# Fitting a nanobody to the D-alanyl carrier protein

The site on the D-alanyl carrier protein of Clostridium beijerinckii posed a mixed chemical problem. Carboxylates, which are costly to strip of water, lay beside a lysine, tyrosine rings and exposed loop backbone, and a single nanobody face had to accommodate them all.

Target sequence: MESKIINILENICKTDEISADLDMELFDYGYLDSLDVVELLTRVEEELKVKINISEIIREEISTPNKIIEFVKTHI

Starting nanobody: DVQLQASGGGSVQAGGSLRLSCVASQNILSFHSMGWYRQVPGSQRERVALIRRGGAYYAGSVEGRFTISRDNAKNSIYLQMNNLKPEDSAVYYCRADGDGHYWGQGTQVTVSS

Here is the predicted structure of the unmutated complex.
């Protein structure tokens, strides 16, 4: 589960740094924007079979790879 | 395959300015991202400034003092560093992300009080 989320993030953010820095600030450095969050949720549903509505998202809850992993875990 | 050459480091007094340059061996329009990182010996390499599709992004500690820019005709990015502080002293590296992930050689910046 965690490795799939890391892979999804590396593809969306176009970087190989996710596994080495699970606390990196994804929005502050422009790795994610609002459209990228939509793609993230789509990929999570497709690969992990976890459906998350974008209306449930508070940006601070998904601002780092670790936070995204924990957020997805609460929806399994 | 892709080479990045960083230059422009040196020694300055606190409050001074430096301009770093990074020249790529290929057209920089092919990269998704370019930017500057810095490292003090014994510490992790720190993100300083990035240029990505959405524009320029900065570490909080340098925002307002540093400006990243690019010159597509010269296949280069720059880091204009103003109001330098001793804590800005580090080896600065440029990085590019495209079909692969590439690092340049470091250039030393030393800021004395």
């Amino acid at each position: 589960m965690e490795s799939k989320i890391i892979n999804i993030l590396e593809n969306i953010c176009k970087t190989d740094e996710i596994s080495a820095d699970l606390d990196m600030e994804l929005f502050d450095y422009g790795y994610l924007d609002s459209l990228d969050v939509v793609e993230l949720l789509t990929r999570v549903e497709e690969e992990l079979k976890v459906k998350i509505n974008i209306s449930e998202i508070i940006r601070e809850e998904i601002s780092t790879p670790n936070k995204i992993i924990e957020f997805v875990k609460t929806h399994i | 395959d892709v080479q990045l050459q960083a230059s422009g480091g040196g020694s300055v007094q606190a409050g001074g300015s430096l301009r770093l340059s990074c020249v790529a061996s290929q057209n920089i329009l092919s990269f998704h991202s370019m930017g500057w990182y810095r490292q003090v010996p014994g510490s992790q390499r720190e993100r300083v400034a990035l240029i990505r599709r959405g524009g320029a992004y900065y570490a909080g500690s340098v925002e307002g003092r540093f400006t990243i820019s690019r010159d597509n005709a010269k296949n280069s990015i720059y880091l204009q560093m103003n109001n330098l502080k001793p804590e800005d002293s580090a080896v600065y590296y440029c990085r590019a992300d495209g079909d692969g992930h590439y690092w340049g050689q470091g250039t030393q910046v030393t800021v004395s009080s």

Numbering is sequential along each chain and follows no antibody scheme. All structures and effects came from computational prediction, and none was confirmed by experiment.

In the starting design, the first template, the nanobody's CDR3 met the target loop around D16 and E17, helped by framework residues Y37 and R47. CDR2 covered target Y29, G30 and Y31, while CDR1 touched target K14.

## H32N + Y58F + R95W + H101L

This mutant was predicted to bind far more weakly and was dropped. In the template, R95 formed salt bridges with target D16 and E17, H101 lay against target T15 and D16, H32 touched target K14, and Y58 grazed target Y29. The mutant had no reliable pose. Losing the arginine's charge was a plausible cause, but the four mutations could not be separated.

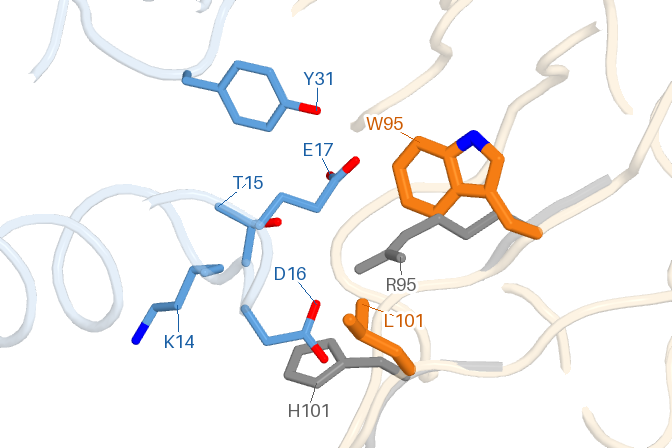
R95W and H101L laid onto the template's pose, with old side chains gray, new ones orange, and target K14 to E17 and Y31 blue. In every panel, a dashed line is a polar contact in that particular model; the text follows the consensus of the predictions, so the two can differ.

## Y57P

Predicted binding became far weaker with Y57P, so the tyrosine stayed. It had rested on target Y29 and G30 from CDR2. Proline removed the aromatic ring and constrained the backbone, and with no trustworthy model of the complex, either could have been responsible.

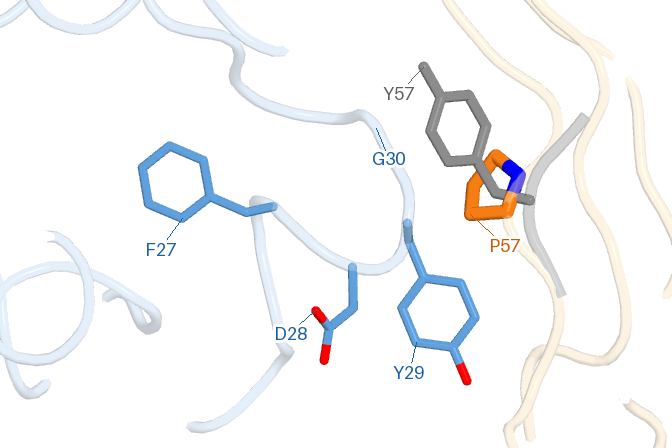
Y57P laid onto the template's pose beside target F27, D28, Y29 and G30.

## R52K

R52K was predicted to bind more weakly and was not kept. The CDR2 arginine had hydrogen-bonded to the backbone of target C13 and G30 while lying against target G30 and Y31. The lysine could not be placed with confidence. Since it preserved the charge, this template probably depended on arginine's reach or its branched set of hydrogen-bond donors.

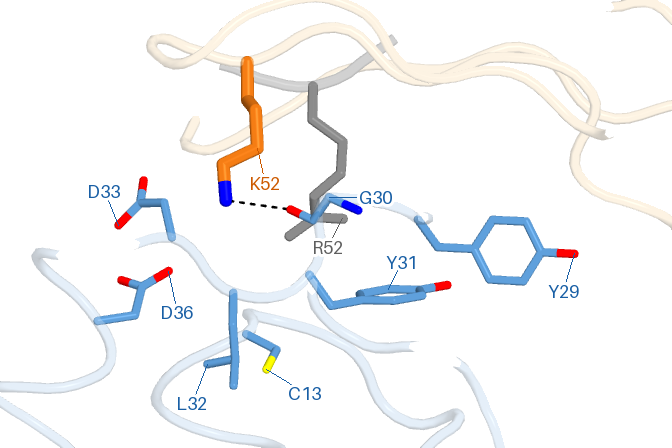
R52K near target C13, Y29 to D33, and D36.

## G98D

G98D left predicted binding about the same, and the template stood. The CDR3 glycine had no steady contact, and aspartate only brushed target K14. Elsewhere, R47 lost its salt bridges to target E17 and D21, while R47 and R52 gained hydrogen bonds to the backbone of target Y29 and Y31, respectively. These shifts may have offset one another.

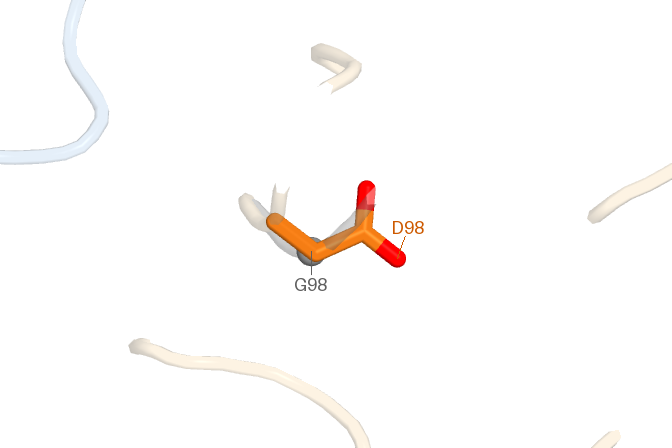
G98D, with the template laid onto the mutant's pose.

## R52T + Y57E + A59G + D97V

Together these mutations gave far weaker predicted binding and were discarded. They replaced R52, which bonded to the target backbone, and Y57, which covered target Y29 and G30. A59 had only skimmed target Y29, and D97 had sat near the like charge of target E17. No dependable pose emerged, and any benefit from removing that repulsion was hidden by the overall loss.

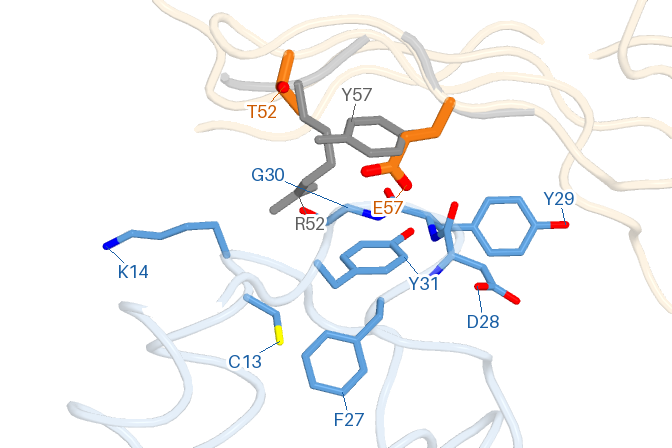
R52T and Y57E laid onto the template's pose near target C13, K14 and F27 to Y31.

## L50W

The L50W mutant was predicted to bind about as tightly as the template and was not adopted. Leucine at this CDR2 position touched target Y29 and Y31, whereas tryptophan leaned on Y29 alone and hydrogen-bonded to its backbone. R53 gained a salt bridge to target D36, but Y37 and R47 lost packing against target E17 and M24, respectively, in what looked like an even trade.

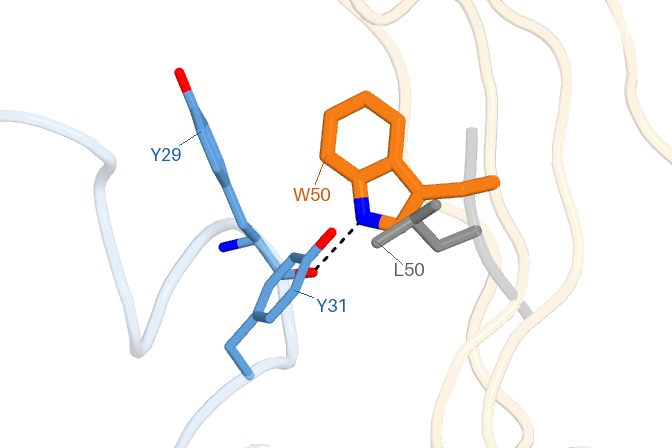
L50W beside target Y29 and Y31.

## R52S

With R52S, the nanobody was predicted to bind far more weakly, and arginine remained. The mutant's pose was uncertain, but serine was presumably too short to span the backbone of target C13 and G30. It also gave up a positive charge facing an acidic protein.

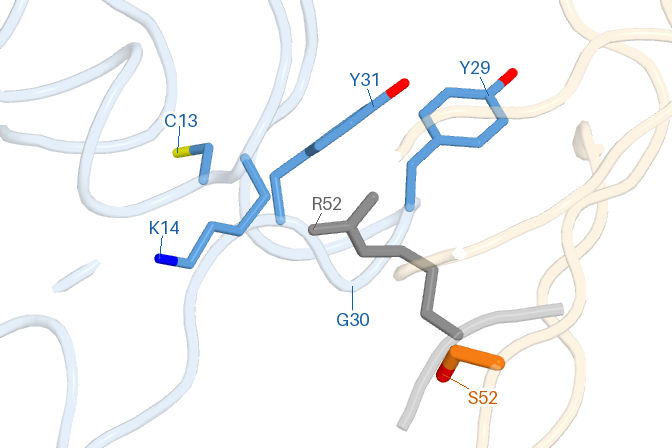
R52S laid onto the template's pose near target C13, K14 and Y29 to Y31.

## R95Y

R95Y greatly weakened predicted binding and was rejected. Tyrosine could offer packing and a hydroxyl, but not the salt bridges from this CDR3 position to target D16 and E17. Although no reliable structure resulted, this single mutation showed that replacing R95 could be enough for a loss like the first mutant's.

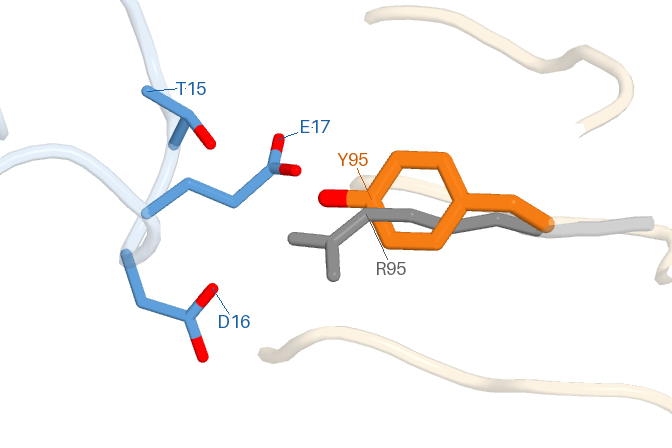
R95Y laid onto the template's pose beside target T15, D16 and E17.

## Y57E

On its own, Y57E was predicted to bind far more weakly, leaving the template in place. Glutamate removed the ring that had covered target Y29 and G30 and brought negative charge toward an already acidic surface. Both seemed unfavorable, though the new contacts could not be established.

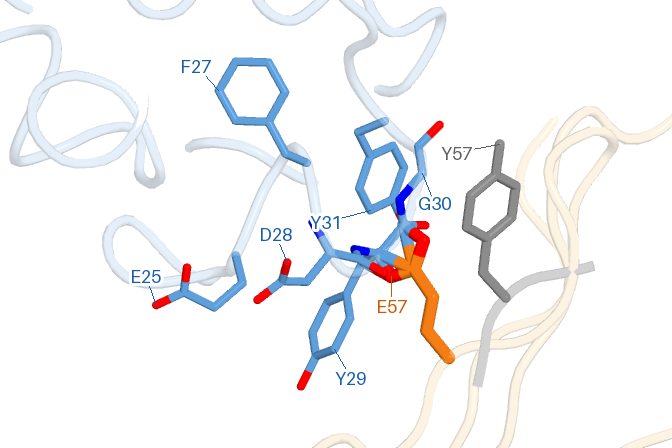
Y57E near target E25 and F27 to Y31.

## L50Q + Y57K + R95N + D97E

Far weaker binding was predicted for this combination, which was set aside. It put flexible polar side chains where L50 and Y57 had met the target's tyrosine patch, removed R95's charge opposite target D16 and E17, and kept an acid at position 97. Without a credible pose, the blame could not be apportioned.

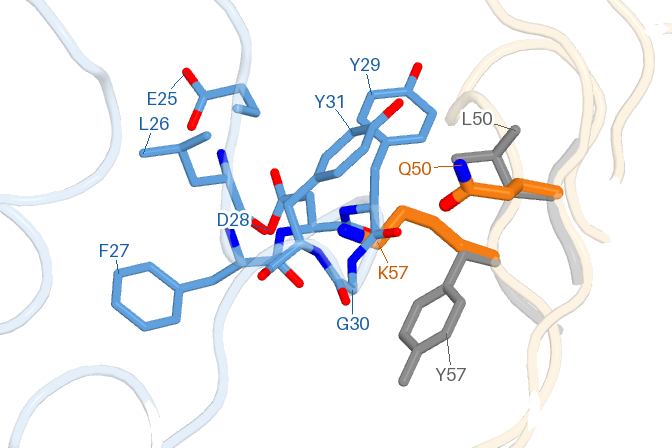
Y57K and L50Q laid onto the template's pose along target E25 to Y31.

## Y57I

The Y57I mutant was expected to bind far more weakly and was not retained. Isoleucine was hydrophobic, yet the model found no convincing placement for it. Taken with proline and glutamate, this suggested that target Y29 and G30 suited a broad, flat ring, and that hydrophobicity alone was insufficient.

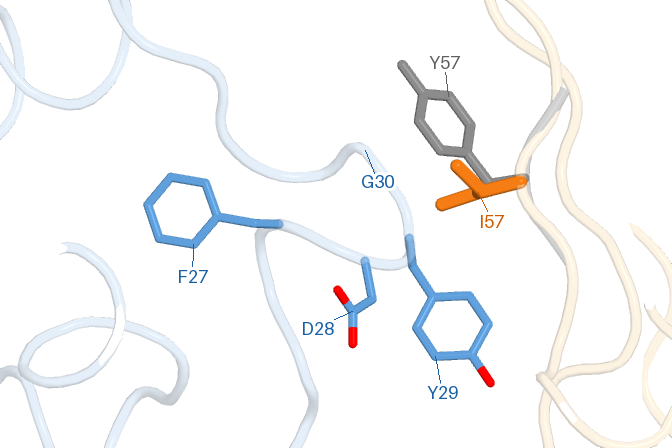
Y57I laid onto the template's pose beside target F27 to G30.

## R52V

Predicted binding fell sharply with R52V, so the template was unchanged. Valine's side chain could donate no hydrogen bond to target C13 or G30, and the complex was left poorly defined. Like serine, it fared worse than lysine, consistent with a need for length and positive charge.

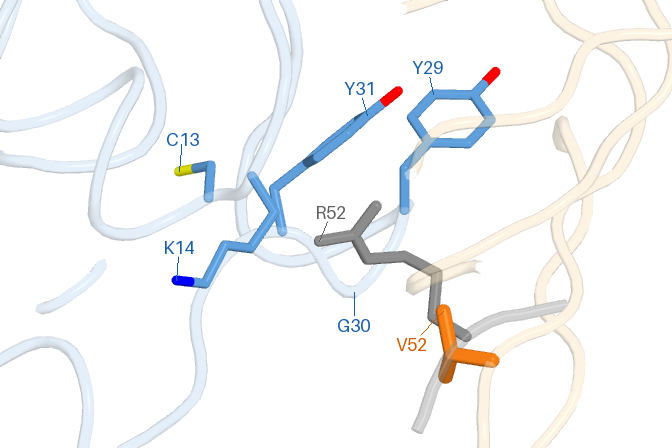
R52V laid onto the template's pose near target C13, K14 and Y29 to Y31.

## R95K

R95K made no appreciable difference to predicted binding, and arginine was kept. Lysine preserved the salt bridges to target D16 and E17 but lost the packing against E17. Set beside the tyrosine result, this implied that charge mattered more here than the shape of the guanidinium group.

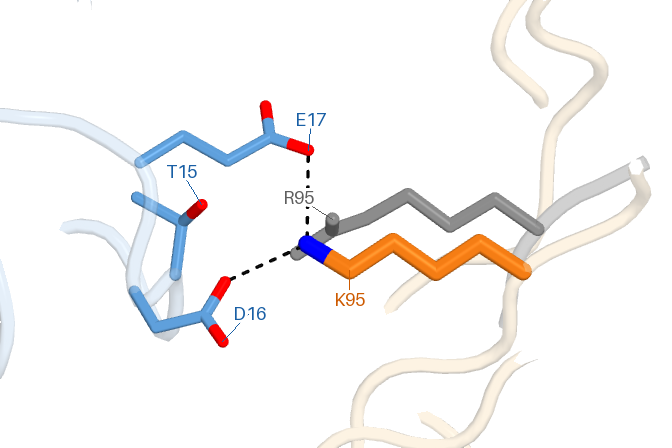
R95K beside target T15, D16 and E17.

## L50W + G55K + D97N + G98D

This mutant was predicted to bind far more tightly and became the template, carrying all four mutations forward. Where D97 had faced the like charge of target E17, neutral N97 lay against target K14 and hydrogen-bonded to its backbone. W50 rested on target G30 instead of the flanking tyrosines, D98 grazed target K14, and K55, like the glycine before it, made no steady contact.

The neighbors shifted too. R52 moved its backbone hydrogen bond from target C13 to I12 and gained a salt bridge to target D33. R47 released target D21 and M24 and bonded to the backbone of target Y29.

Relief of repulsion by D97N was an attractive explanation, since L50W and G98D had each been neutral alone. However, D97N was never isolated, and the charge of K55 or cooperation among the mutations could also have contributed.

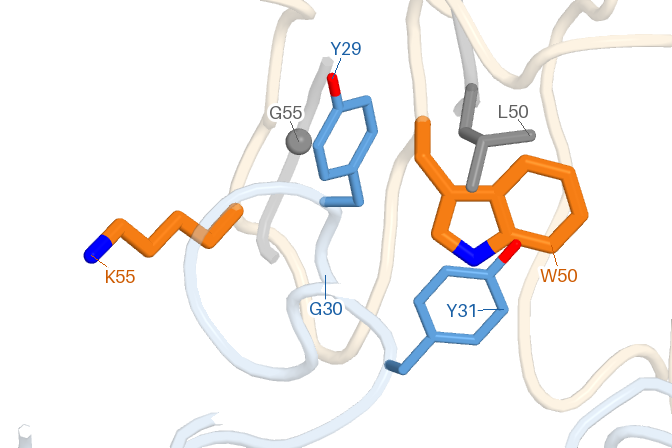
L50W and G55K with target Y29, G30 and Y31.

## H32Q

Against the new template, H32Q was predicted to bind far more weakly, and histidine stayed. Both side chains lay against target K14 from CDR1, so the contacts did not explain the loss.

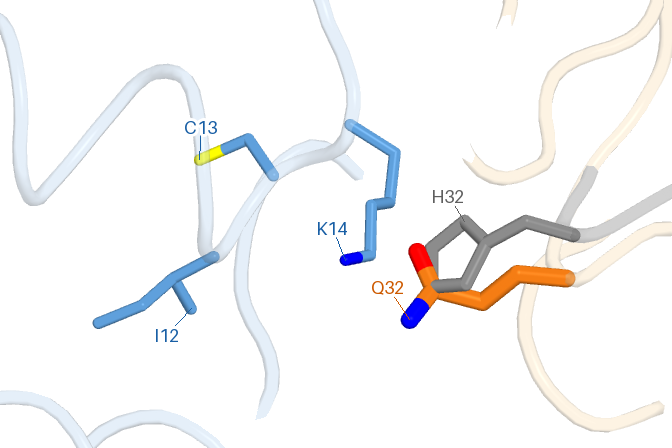
H32Q beside target I12, C13 and K14.

## R52K

On this template, R52K was predicted to bind more tightly and was kept. Arginine had bonded to the backbone of target I12, leaned on target Y31 and paired with target D33 and D36. Lysine retained the D36 salt bridge and hydrogen-bonded to the Y31 backbone. Those contacts did not by themselves account for a gain. The reversal of the earlier result may have reflected a changed role, because position 52 now engaged carboxylates, for which lysine was well suited.

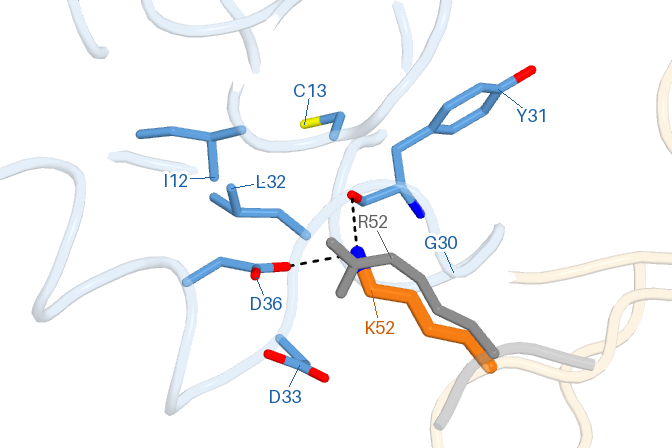
R52K among target I12, C13, G30 to D33, and D36.

## The final design and what the target favored

The best design carried L50W + R52K + G55K + D97N + G98D. It was predicted to bind far more tightly than the start, with moderate confidence in the modelled interface.

Final nanobody: DVQLQASGGGSVQAGGSLRLSCVASQNILSFHSMGWYRQVPGSQRERVAWIKRGKAYYAGSVEGRFTISRDNAKNSIYLQMNNLKPEDSAVYYCRANDDGHYWGQGTQVTVSS

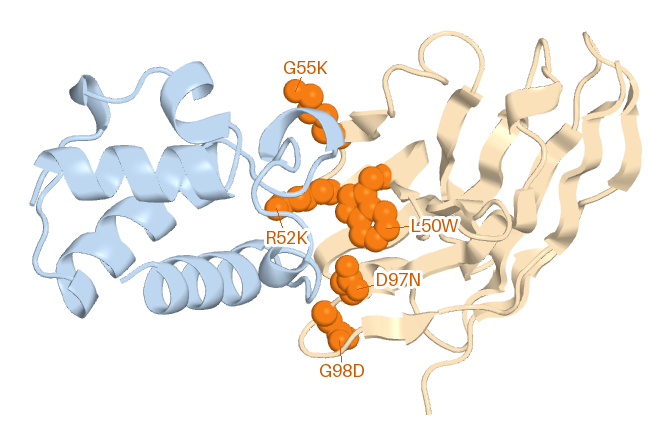
The final complex, with the target pale blue, the nanobody pale orange and side chains that differ from the start as orange spheres.

The predictions favored long, positive side chains opposite the target's acids. Arginine or lysine at 95 served target D16 and E17, with Y37 and R47 also engaging E17. K52 and R53 met target D36, and R53 also reached target D33. Whether arginine or lysine did better at 52 depended on the surrounding mutations.

Over target Y29 and G30, the predictions favored tyrosine at 57, while position 50 tolerated leucine or tryptophan. Around target K14, they preferred histidine to glutamine at 32, and the best design offered neutral N97 to the lysine's backbone and D99 to its charge. The changes to avoid were short, uncharged residues at 52, loss of positive charge at 95 and loss of the ring at 57. Less certainly, an acid at 97 beside target E17 also appeared to be a liability.